Client: My target is a SUKH superfamily protein from Actinomycetes: MWRDLIEGICDDADFGTPAAQREIDAAARAVGSPLPDDLSSLLMECGEVTAWYGTPYVWSANRIADENVKMYTDQAMADLYLPFEGLLFFGDNGGGDRFAFVMRGGRNHIFVWEHESDSRRWVAGGLEDYLWRSLTDGGDSWYQET

The starting design is a 72-residue minibinder: SEKLAKAVVKMEKEQLVEQLSRMVKWLYKKFEKTGGSFEEFLREVERVAKEIIEKPLKRLIKLLERVEEKSQ

Backbone model:
Amino acid sequence: MWRDLIEGICDDADFGTPAAQREIDAAARAVGSPLPDDLSSLLMECGEVTAWYGTPYVWSANRIADENVKMYTDQAMADLYLPFEGLLFFGDNGGGDRFAFVMRGGRNHIFVWEHESDSRRWVAGGLEDYLWRSLTDGGDSWYQET
Amino acid sequence: SEKLAKAVVKMEKEQLVEQLSRMVKWLYKKFEKTGGSFEEFLREVERVAKEIIEKPLKRLIKLLERVEEKSQ
Repeated sequence: MWRDLIEGICDDADFGTPAAQREIDAAARAVGSPLPDDLSSLLMECGEVTAWYGTPYVWSANRIADENVKMYTDQAMADLYLPFEGLLFFGDNGGGDRFAFVMRGGRNHIFVWEHESDSRRWVAGGLEDYLWRSLTDGGDSWYQET
Repeated sequence: SEKLAKAVVKMEKEQLVEQLSRMVKWLYKKFEKTGGSFEEFLREVERVAKEIIEKPLKRLIKLLERVEEKSQ
């Protein structure tokens, strides 16, 4: 179960209200693609995942819908950054960098978008891998290797 | 342009305020659970806030440089 996994990594993690199916469906409509199965099951069990000084490692379904619409349609975003087509954003580092699934390609690879550079770089091979890497670190080092 | 620069500053300000708010709330909850002194809670808030504030200055500068690039 997702809750047991997350608590095993980080016993201080906080969860939200479990997502209703209608909230999952609304997020999928906003993104234009079904949510990855692992993400949907996590949201319906945990609602959201917050840890390490309030960092929102996995957003609620409603926030996923709102934030992805903003990423795809906001004029300031379009003026500053390359298009975000093909990315499903689902969490952030607390400081402006955001994590996304790649919606094509058959695997649920996870990339980080670093907002100051507009870089898009692979960081994990799936939701469980992302949770292990990010929650064990608690900061940004796990994805900012130079 | 100045309009885009103002949007960037607004975005970074809102992100920073949200990050600080979430951090204080999270630390207060932890302080309640552990029963530590209020002075220890305030000291930890100050320590973490310094870390949160220092990083965004570099990020803001990089974002403003990108705004200048887009304005060419």

How does it sit?

Consultant: Two binder helices lie across a site made largely of loops. The first passes target G94 to G96 and reaches target Y53, D12 and D14. The second runs from target Y53 toward target H115, E116 and L80. All structures here are modelled, and the binding effects are predicted from them, not measured.

Client: The first trial is R66F. Binder R66, in the second helix, hydrogen-bonds to the target's L80 backbone, rests against its Y81 and forms a salt bridge with its D118. Quick sanity check: gain, loss, or wash?

Consultant: A predicted wash, so the starting design remains the current lead. F66 lies against target L80, Y81 and S117, while binder L4 leaves target D79. Ring packing may offset the lost polar bonds.

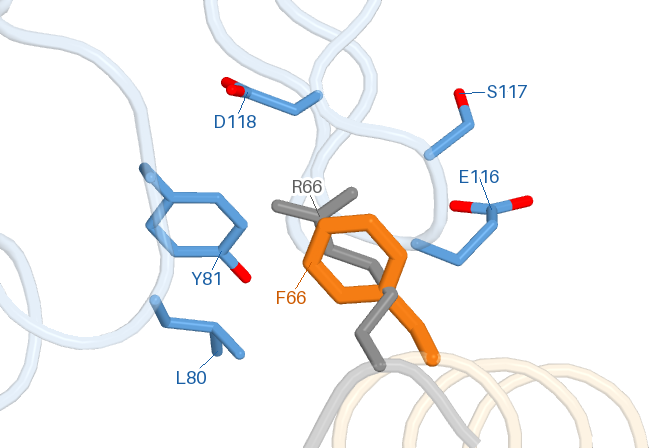
Binder R66F, with the old side chain gray, the new one orange, and target L80, Y81, E116, S117 and D118 blue. These views use one predicted model apiece and draw its polar contacts as dashes; the text goes by what most predictions agree on, which may be fewer bonds.

Client: Binder K55, in the same helix, forms a salt bridge with target D140. Does K55R weaken binding?

Consultant: No, predicted binding looks unaffected. Arginine makes the same bridge, so either positive side chain seems to serve. K55 stays.

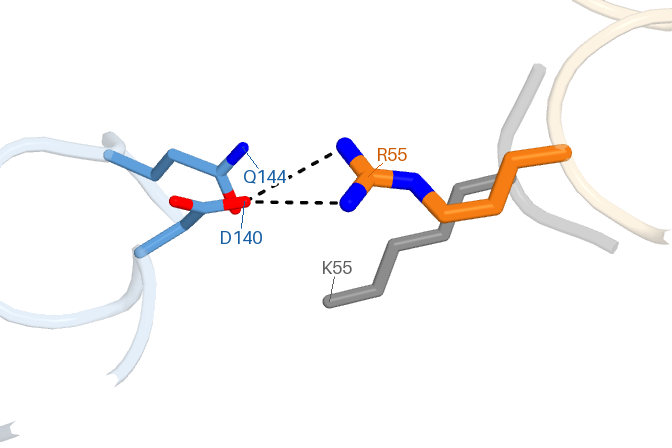
Binder K55R with target D140 and Q144.

Client: Binder Q15, in the first helix, hydrogen-bonds to the target's G94 backbone and touches its G95 and G96. Is Q15T predicted to improve on the current lead?

Consultant: Yes, an improvement, and it becomes the current lead. T15 touches only target G95, and binder Q19 also loses its hydrogen bond to target G94. Glycines leave the backbone exposed, and a compact side chain may fit against it well enough to outweigh those bonds.

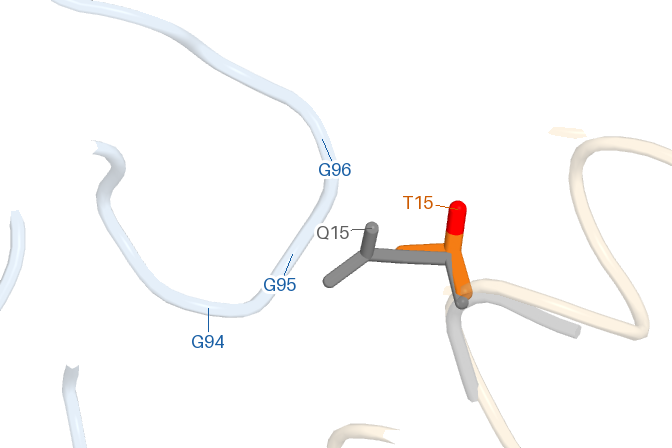
Binder Q15T with target G94, G95 and G96.

Client: Binder R47, in the second helix, hydrogen-bonds to target Y53. What is your best estimate: does R47K strengthen, weaken or preserve binding?

Consultant: Preserves it, by this estimate, and R47 stays. Lysine has no lasting contact with the target, which suggests the hydrogen bond contributes little.

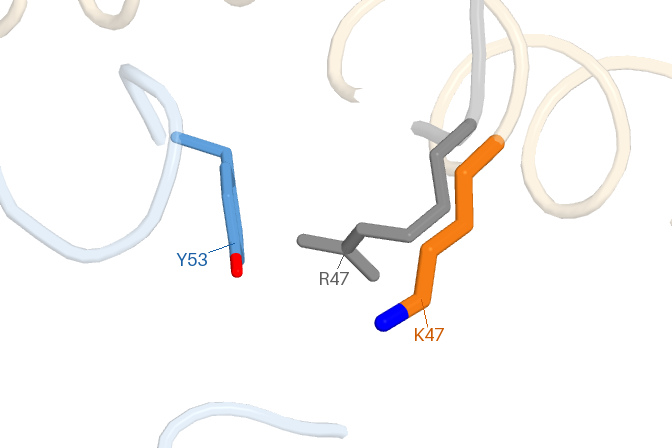
Binder R47K with target Y53.

Client: Binder W26, in the first helix, lies against target D12, Y53 and G54. Does W26Y weaken or strengthen binding?

Consultant: Weakens, in the prediction. Y26 keeps target Y53 and hydrogen-bonds to target D12, but leaves target G54, and binder K30 loses its bridge to that same aspartate. The new bond apparently cannot repay those losses.

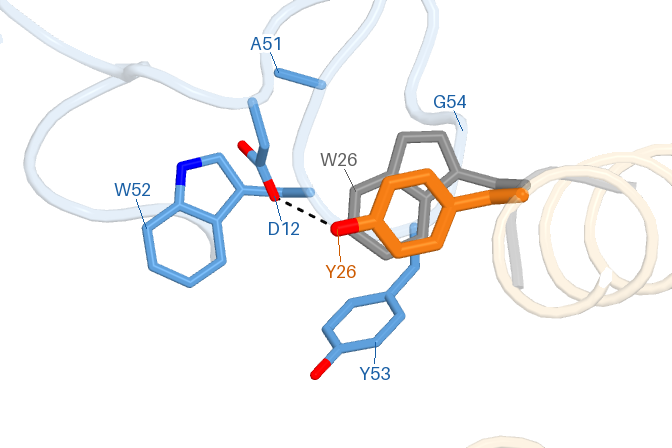
Binder W26Y with target D12 and A51 to G54.

Client: Does W26V, replacing that same tryptophan over target D12, Y53 and G54, make the binder bind better?

Consultant: No, it is predicted to bind worse. Valine reaches only target Y53, and binder K29 and K30 lose their bridges to target D14 and D12. The large ring may both cover this patch and help position the neighboring lysines.

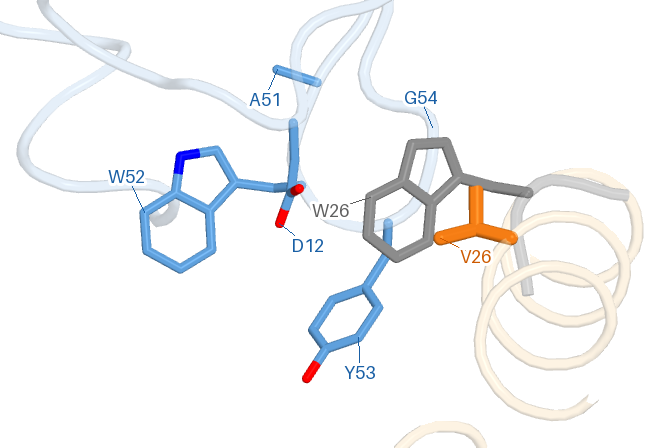
Binder W26V with target D12 and A51 to G54.

Client: Binder V48 touches target Y53 from the second helix. Quick check on V48A: gain, loss, or wash?

Consultant: A wash, as computed, so V48 stays. Alanine still touches target Y53, and binder R66 picks up target S117. Valine's extra methyl groups seem dispensable.

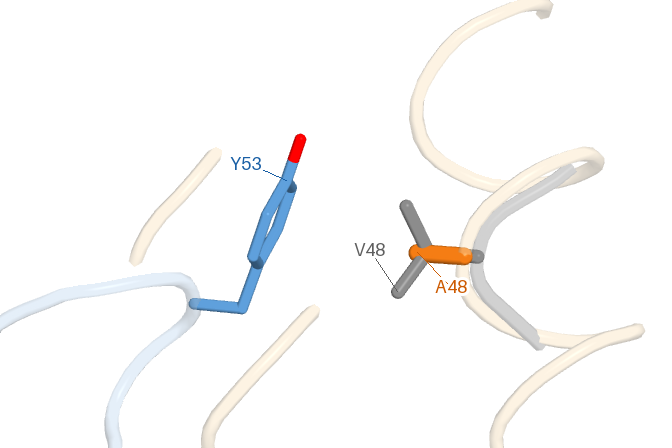
Binder V48A with target Y53.

Client: Back to binder R47 and its hydrogen bond to target Y53. Does R47Y weaken binding?

Consultant: Yes, the predicted loss is large. Tyrosine makes no stable target contact, but neither does the tolerated lysine, so the missing bond cannot explain it. Positive charge or flexibility may matter here, or the ring may fit poorly.

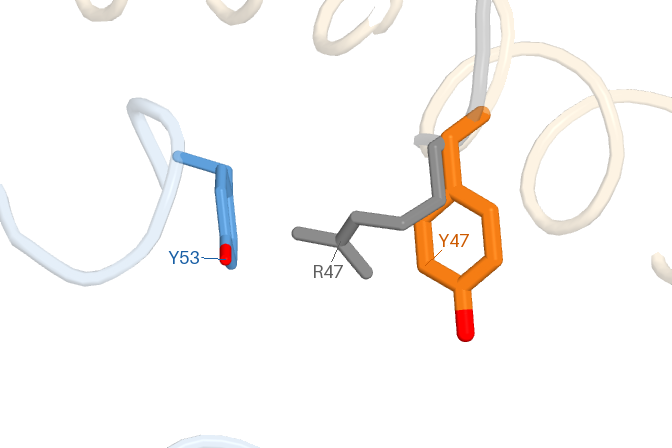
Binder R47Y with target Y53.

Client: Binder Q19, in the first helix, rests on target G94. Is Q19L predicted to be an improvement on the current lead?

Consultant: No, a large step backward. Leucine still touches target G94, so the contacts leave this unexplained. Possibly a polar amide suits the exposed backbone better than a branched hydrocarbon does.

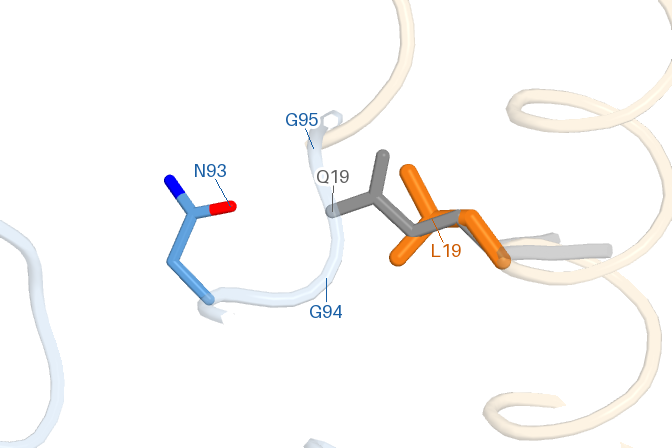
Binder Q19L with target N93, G94 and G95.

Client: W26F changes the binder ring that covers target D12, Y53 and G54. Would you estimate that it strengthens, weakens or preserves binding?

Consultant: Weakens, by this estimate. Phenylalanine keeps target Y53 and G54 but misses target D12. The neighboring salt bridges survive this time, which suggests tryptophan's broad surface matters in itself.

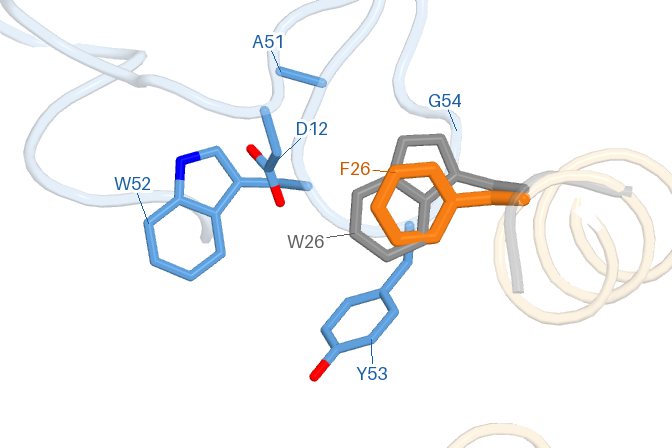
Binder W26F with target D12 and A51 to G54.

Client: Binder A7, early in the first helix, only grazes target A76. Does A7G weaken or strengthen binding?

Consultant: Weakens, as modelled. Glycine just brushes target L80, and binder M11 gains target Y81, but binder L4, E18 and R59 lose contacts with target D79, R63 and H115, respectively. Glycine tends to loosen helices, which could explain such scattered changes.

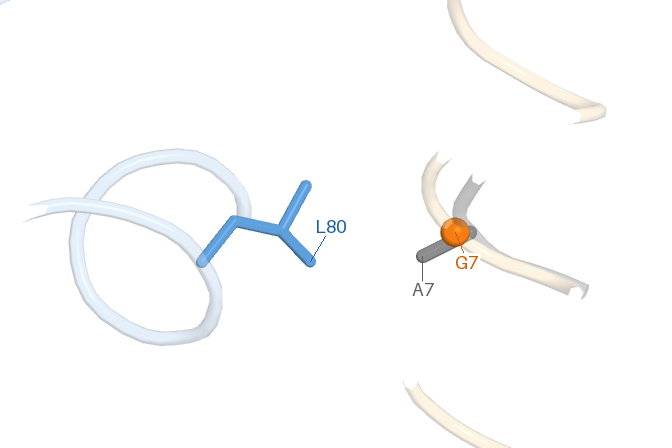
Binder A7G with target L80, the old binder laid onto the new pose.

Client: In the current lead, binder R66 just hydrogen-bonds to the target's L80 backbone. Does R66Y make it bind better?

Consultant: No, predicted binding stays about the same, and R66 remains. Tyrosine keeps that bond, adds one to target D118, and lies against target L80, Y81 and E116 to D118. However, binder E18 and K55 lose their bridges to target R63 and D140, perhaps cancelling the local gain.

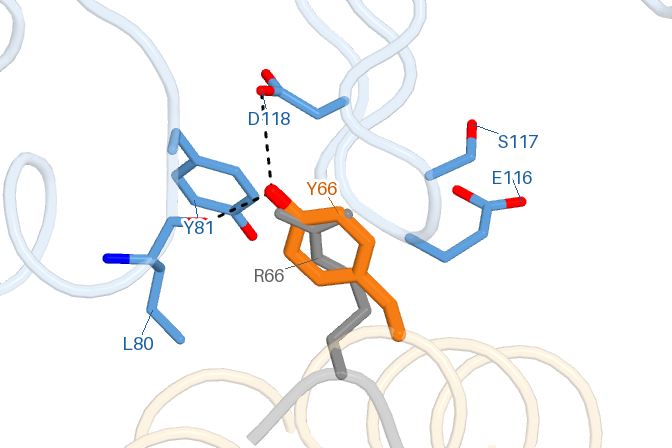
Binder R66Y with target L80, Y81 and E116 to D118.

Client: Binder L63, in the second helix, sits against target H115 and E116. L63I: gain, loss, or wash?

Consultant: A predicted wash, so L63 stays. Isoleucine makes no persistent contact, binder K62 leaves target E116, and binder R66 and K70 lose their contacts with target L80. This end of the helix may supply little of the grip.

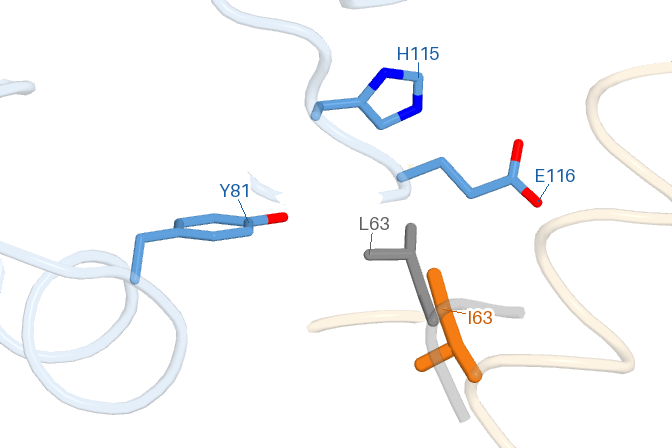
Binder L63I with target Y81, H115 and E116.

Client: Binder K29, late in the first helix, forms a salt bridge with target D14. Does K29Y weaken binding?

Consultant: Yes, it is predicted to. Tyrosine finds no regular partner, although binder K30 gains packing against target D12. Losing the charge pair at this acidic patch is the likely cost.

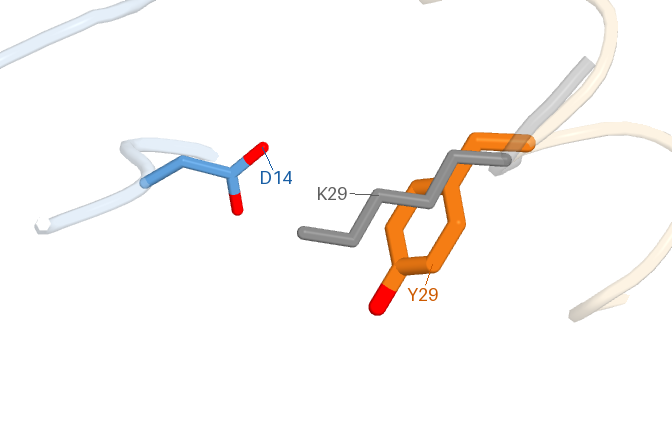
Binder K29Y with target D14.

Client: Binder T15 touches target G95. Is the T15K variant predicted to improve on the current lead?

Consultant: No, a step backward. Lysine only skims target G95, G96 and H115, though binder Q19 regains its bond to the target's G94 backbone. With glutamine also trailing threonine, this spot seems to prefer a short side chain.

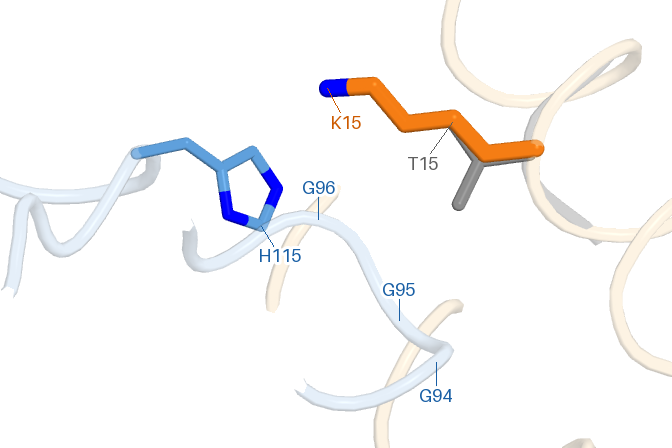
Binder T15K with target G94, G95, G96 and H115.

Client: Binder K30, in the first helix, pairs with target D12. By your estimate, does K30R strengthen, weaken or preserve binding?

Consultant: Preserves it, by this estimate, and K30 stays. Arginine keeps the salt bridge and adds packing on target D12, so the charge is probably what counts.

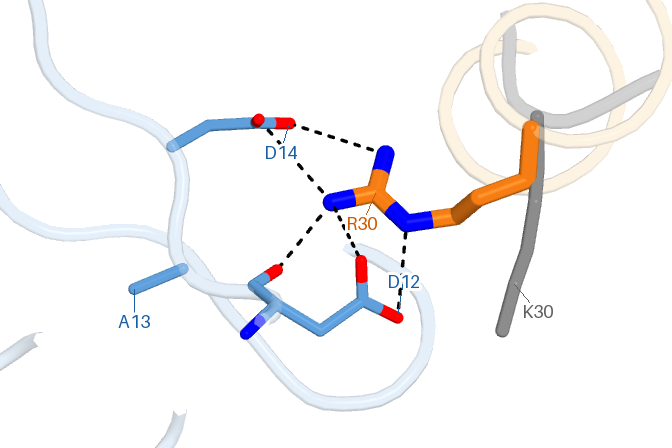
Binder K30R with target D12, A13 and D14.

Client: Binder R59, in the second helix, hydrogen-bonds to the target's G95 backbone and leans on its G95 and H115. Does R59S weaken or strengthen binding?

Consultant: Strengthens, in the prediction, making Q15T+R59S the current lead. Serine instead touches and hydrogen-bonds to target E116. A small hydroxyl side chain may fit beside these loops more easily, with less flexibility to give up on binding.

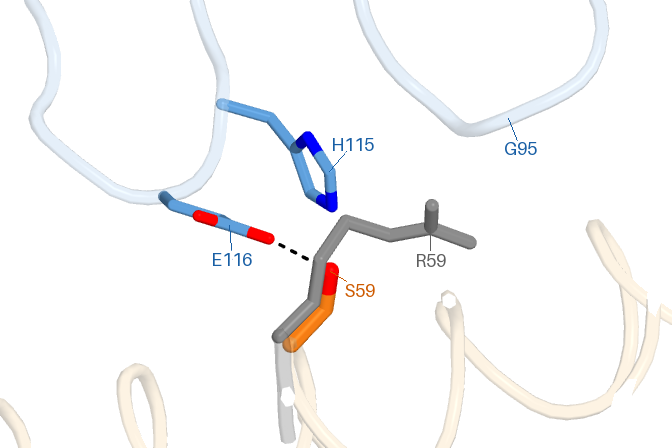
Binder R59S with target G95, H115 and E116.

Client: Binder P56 sits within the second helix, without a consistent target contact. Does P56A make the binder bind better?

Consultant: Yes, predicted binding goes up a great deal, and the substitution joins the current lead. Alanine has no consistent contact either, but binder W26 gains target W52, while binder R47 loses its bond to target Y53. Proline disrupts helical hydrogen bonding, so replacing it plausibly lets the binder seat better.

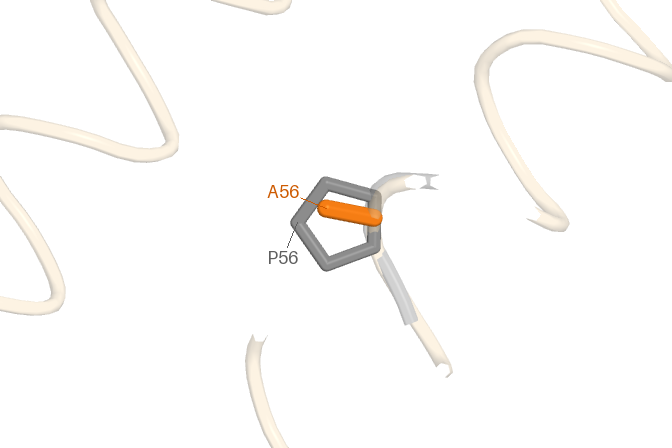
Binder P56A, with no target residue near enough to be drawn.

Client: Binder E12, in the first helix, hydrogen-bonds to target H115. Quick check on E12P: gain, loss, or wash?

Consultant: A large predicted loss. Proline meets target K70 and M77 instead. Binder L4, T15 and E18 lose target A76, G95 and R63, respectively, while binder A7, M11 and R22 gain target A76, Y81 and the G54 backbone. Besides removing the hydrogen bond, proline probably distorts the helix and shifts the pose.

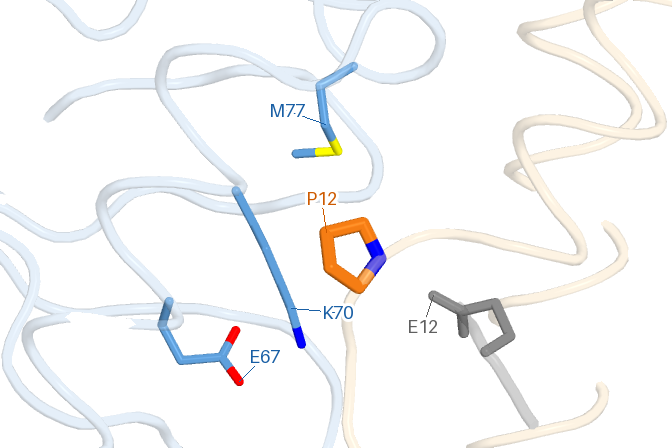
Binder E12P with target E67, K70 and M77, the old binder laid onto the new pose.

Client: Which design comes out best overall?

Consultant: Q15T+P56A+R59S, which has a confidently modelled interface and is predicted to bind far better than the start. Its sequence is: SEKLAKAVVKMEKETLVEQLSRMVKWLYKKFEKTGGSFEEFLREVERVAKEIIEKALKSLIKLLERVEEKSQ

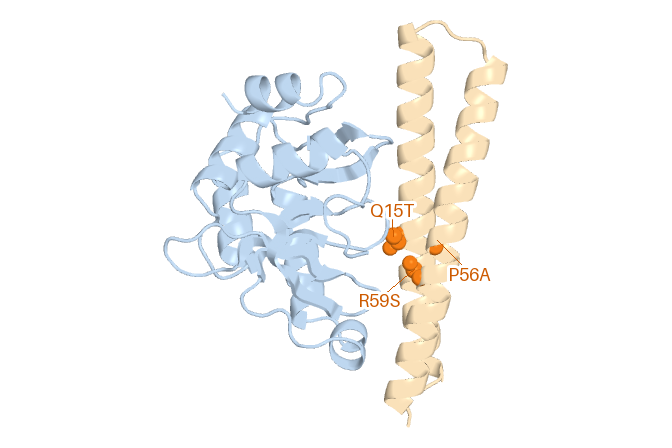
The whole final complex, target pale blue and binder pale orange, with side chains that differ from the start as orange spheres.

Client: So what does this target want from a binder?

Consultant: The predictions put much of the weight on the binder's first helix. They favor tryptophan at 26 to cover target A51 to G54, with positive side chains at binder 29 and 30 facing target D14 and D12. Against the target's glycine loop, they favor compact threonine at binder 15 and glutamine over leucine at 19. Binder E12 keeps its bond to target H115, though the proline substitution cannot show what that bond alone is worth.

In the binder's second helix, they favor helix-friendly alanine at 56, a small serine at 59 to meet target E116, and arginine or lysine at binder 47. Binder positions 48, 55, 63 and 66 tolerate the substitutions tried, without gaining from them.

The predictions argue against proline or glycine at the helical positions tested, smaller residues at binder 26, long ones at 15, and tyrosine in place of the charges at 29 or 47. Overall, they appear to favor regular helices and side chains sized to the target's loops over simply adding contacts.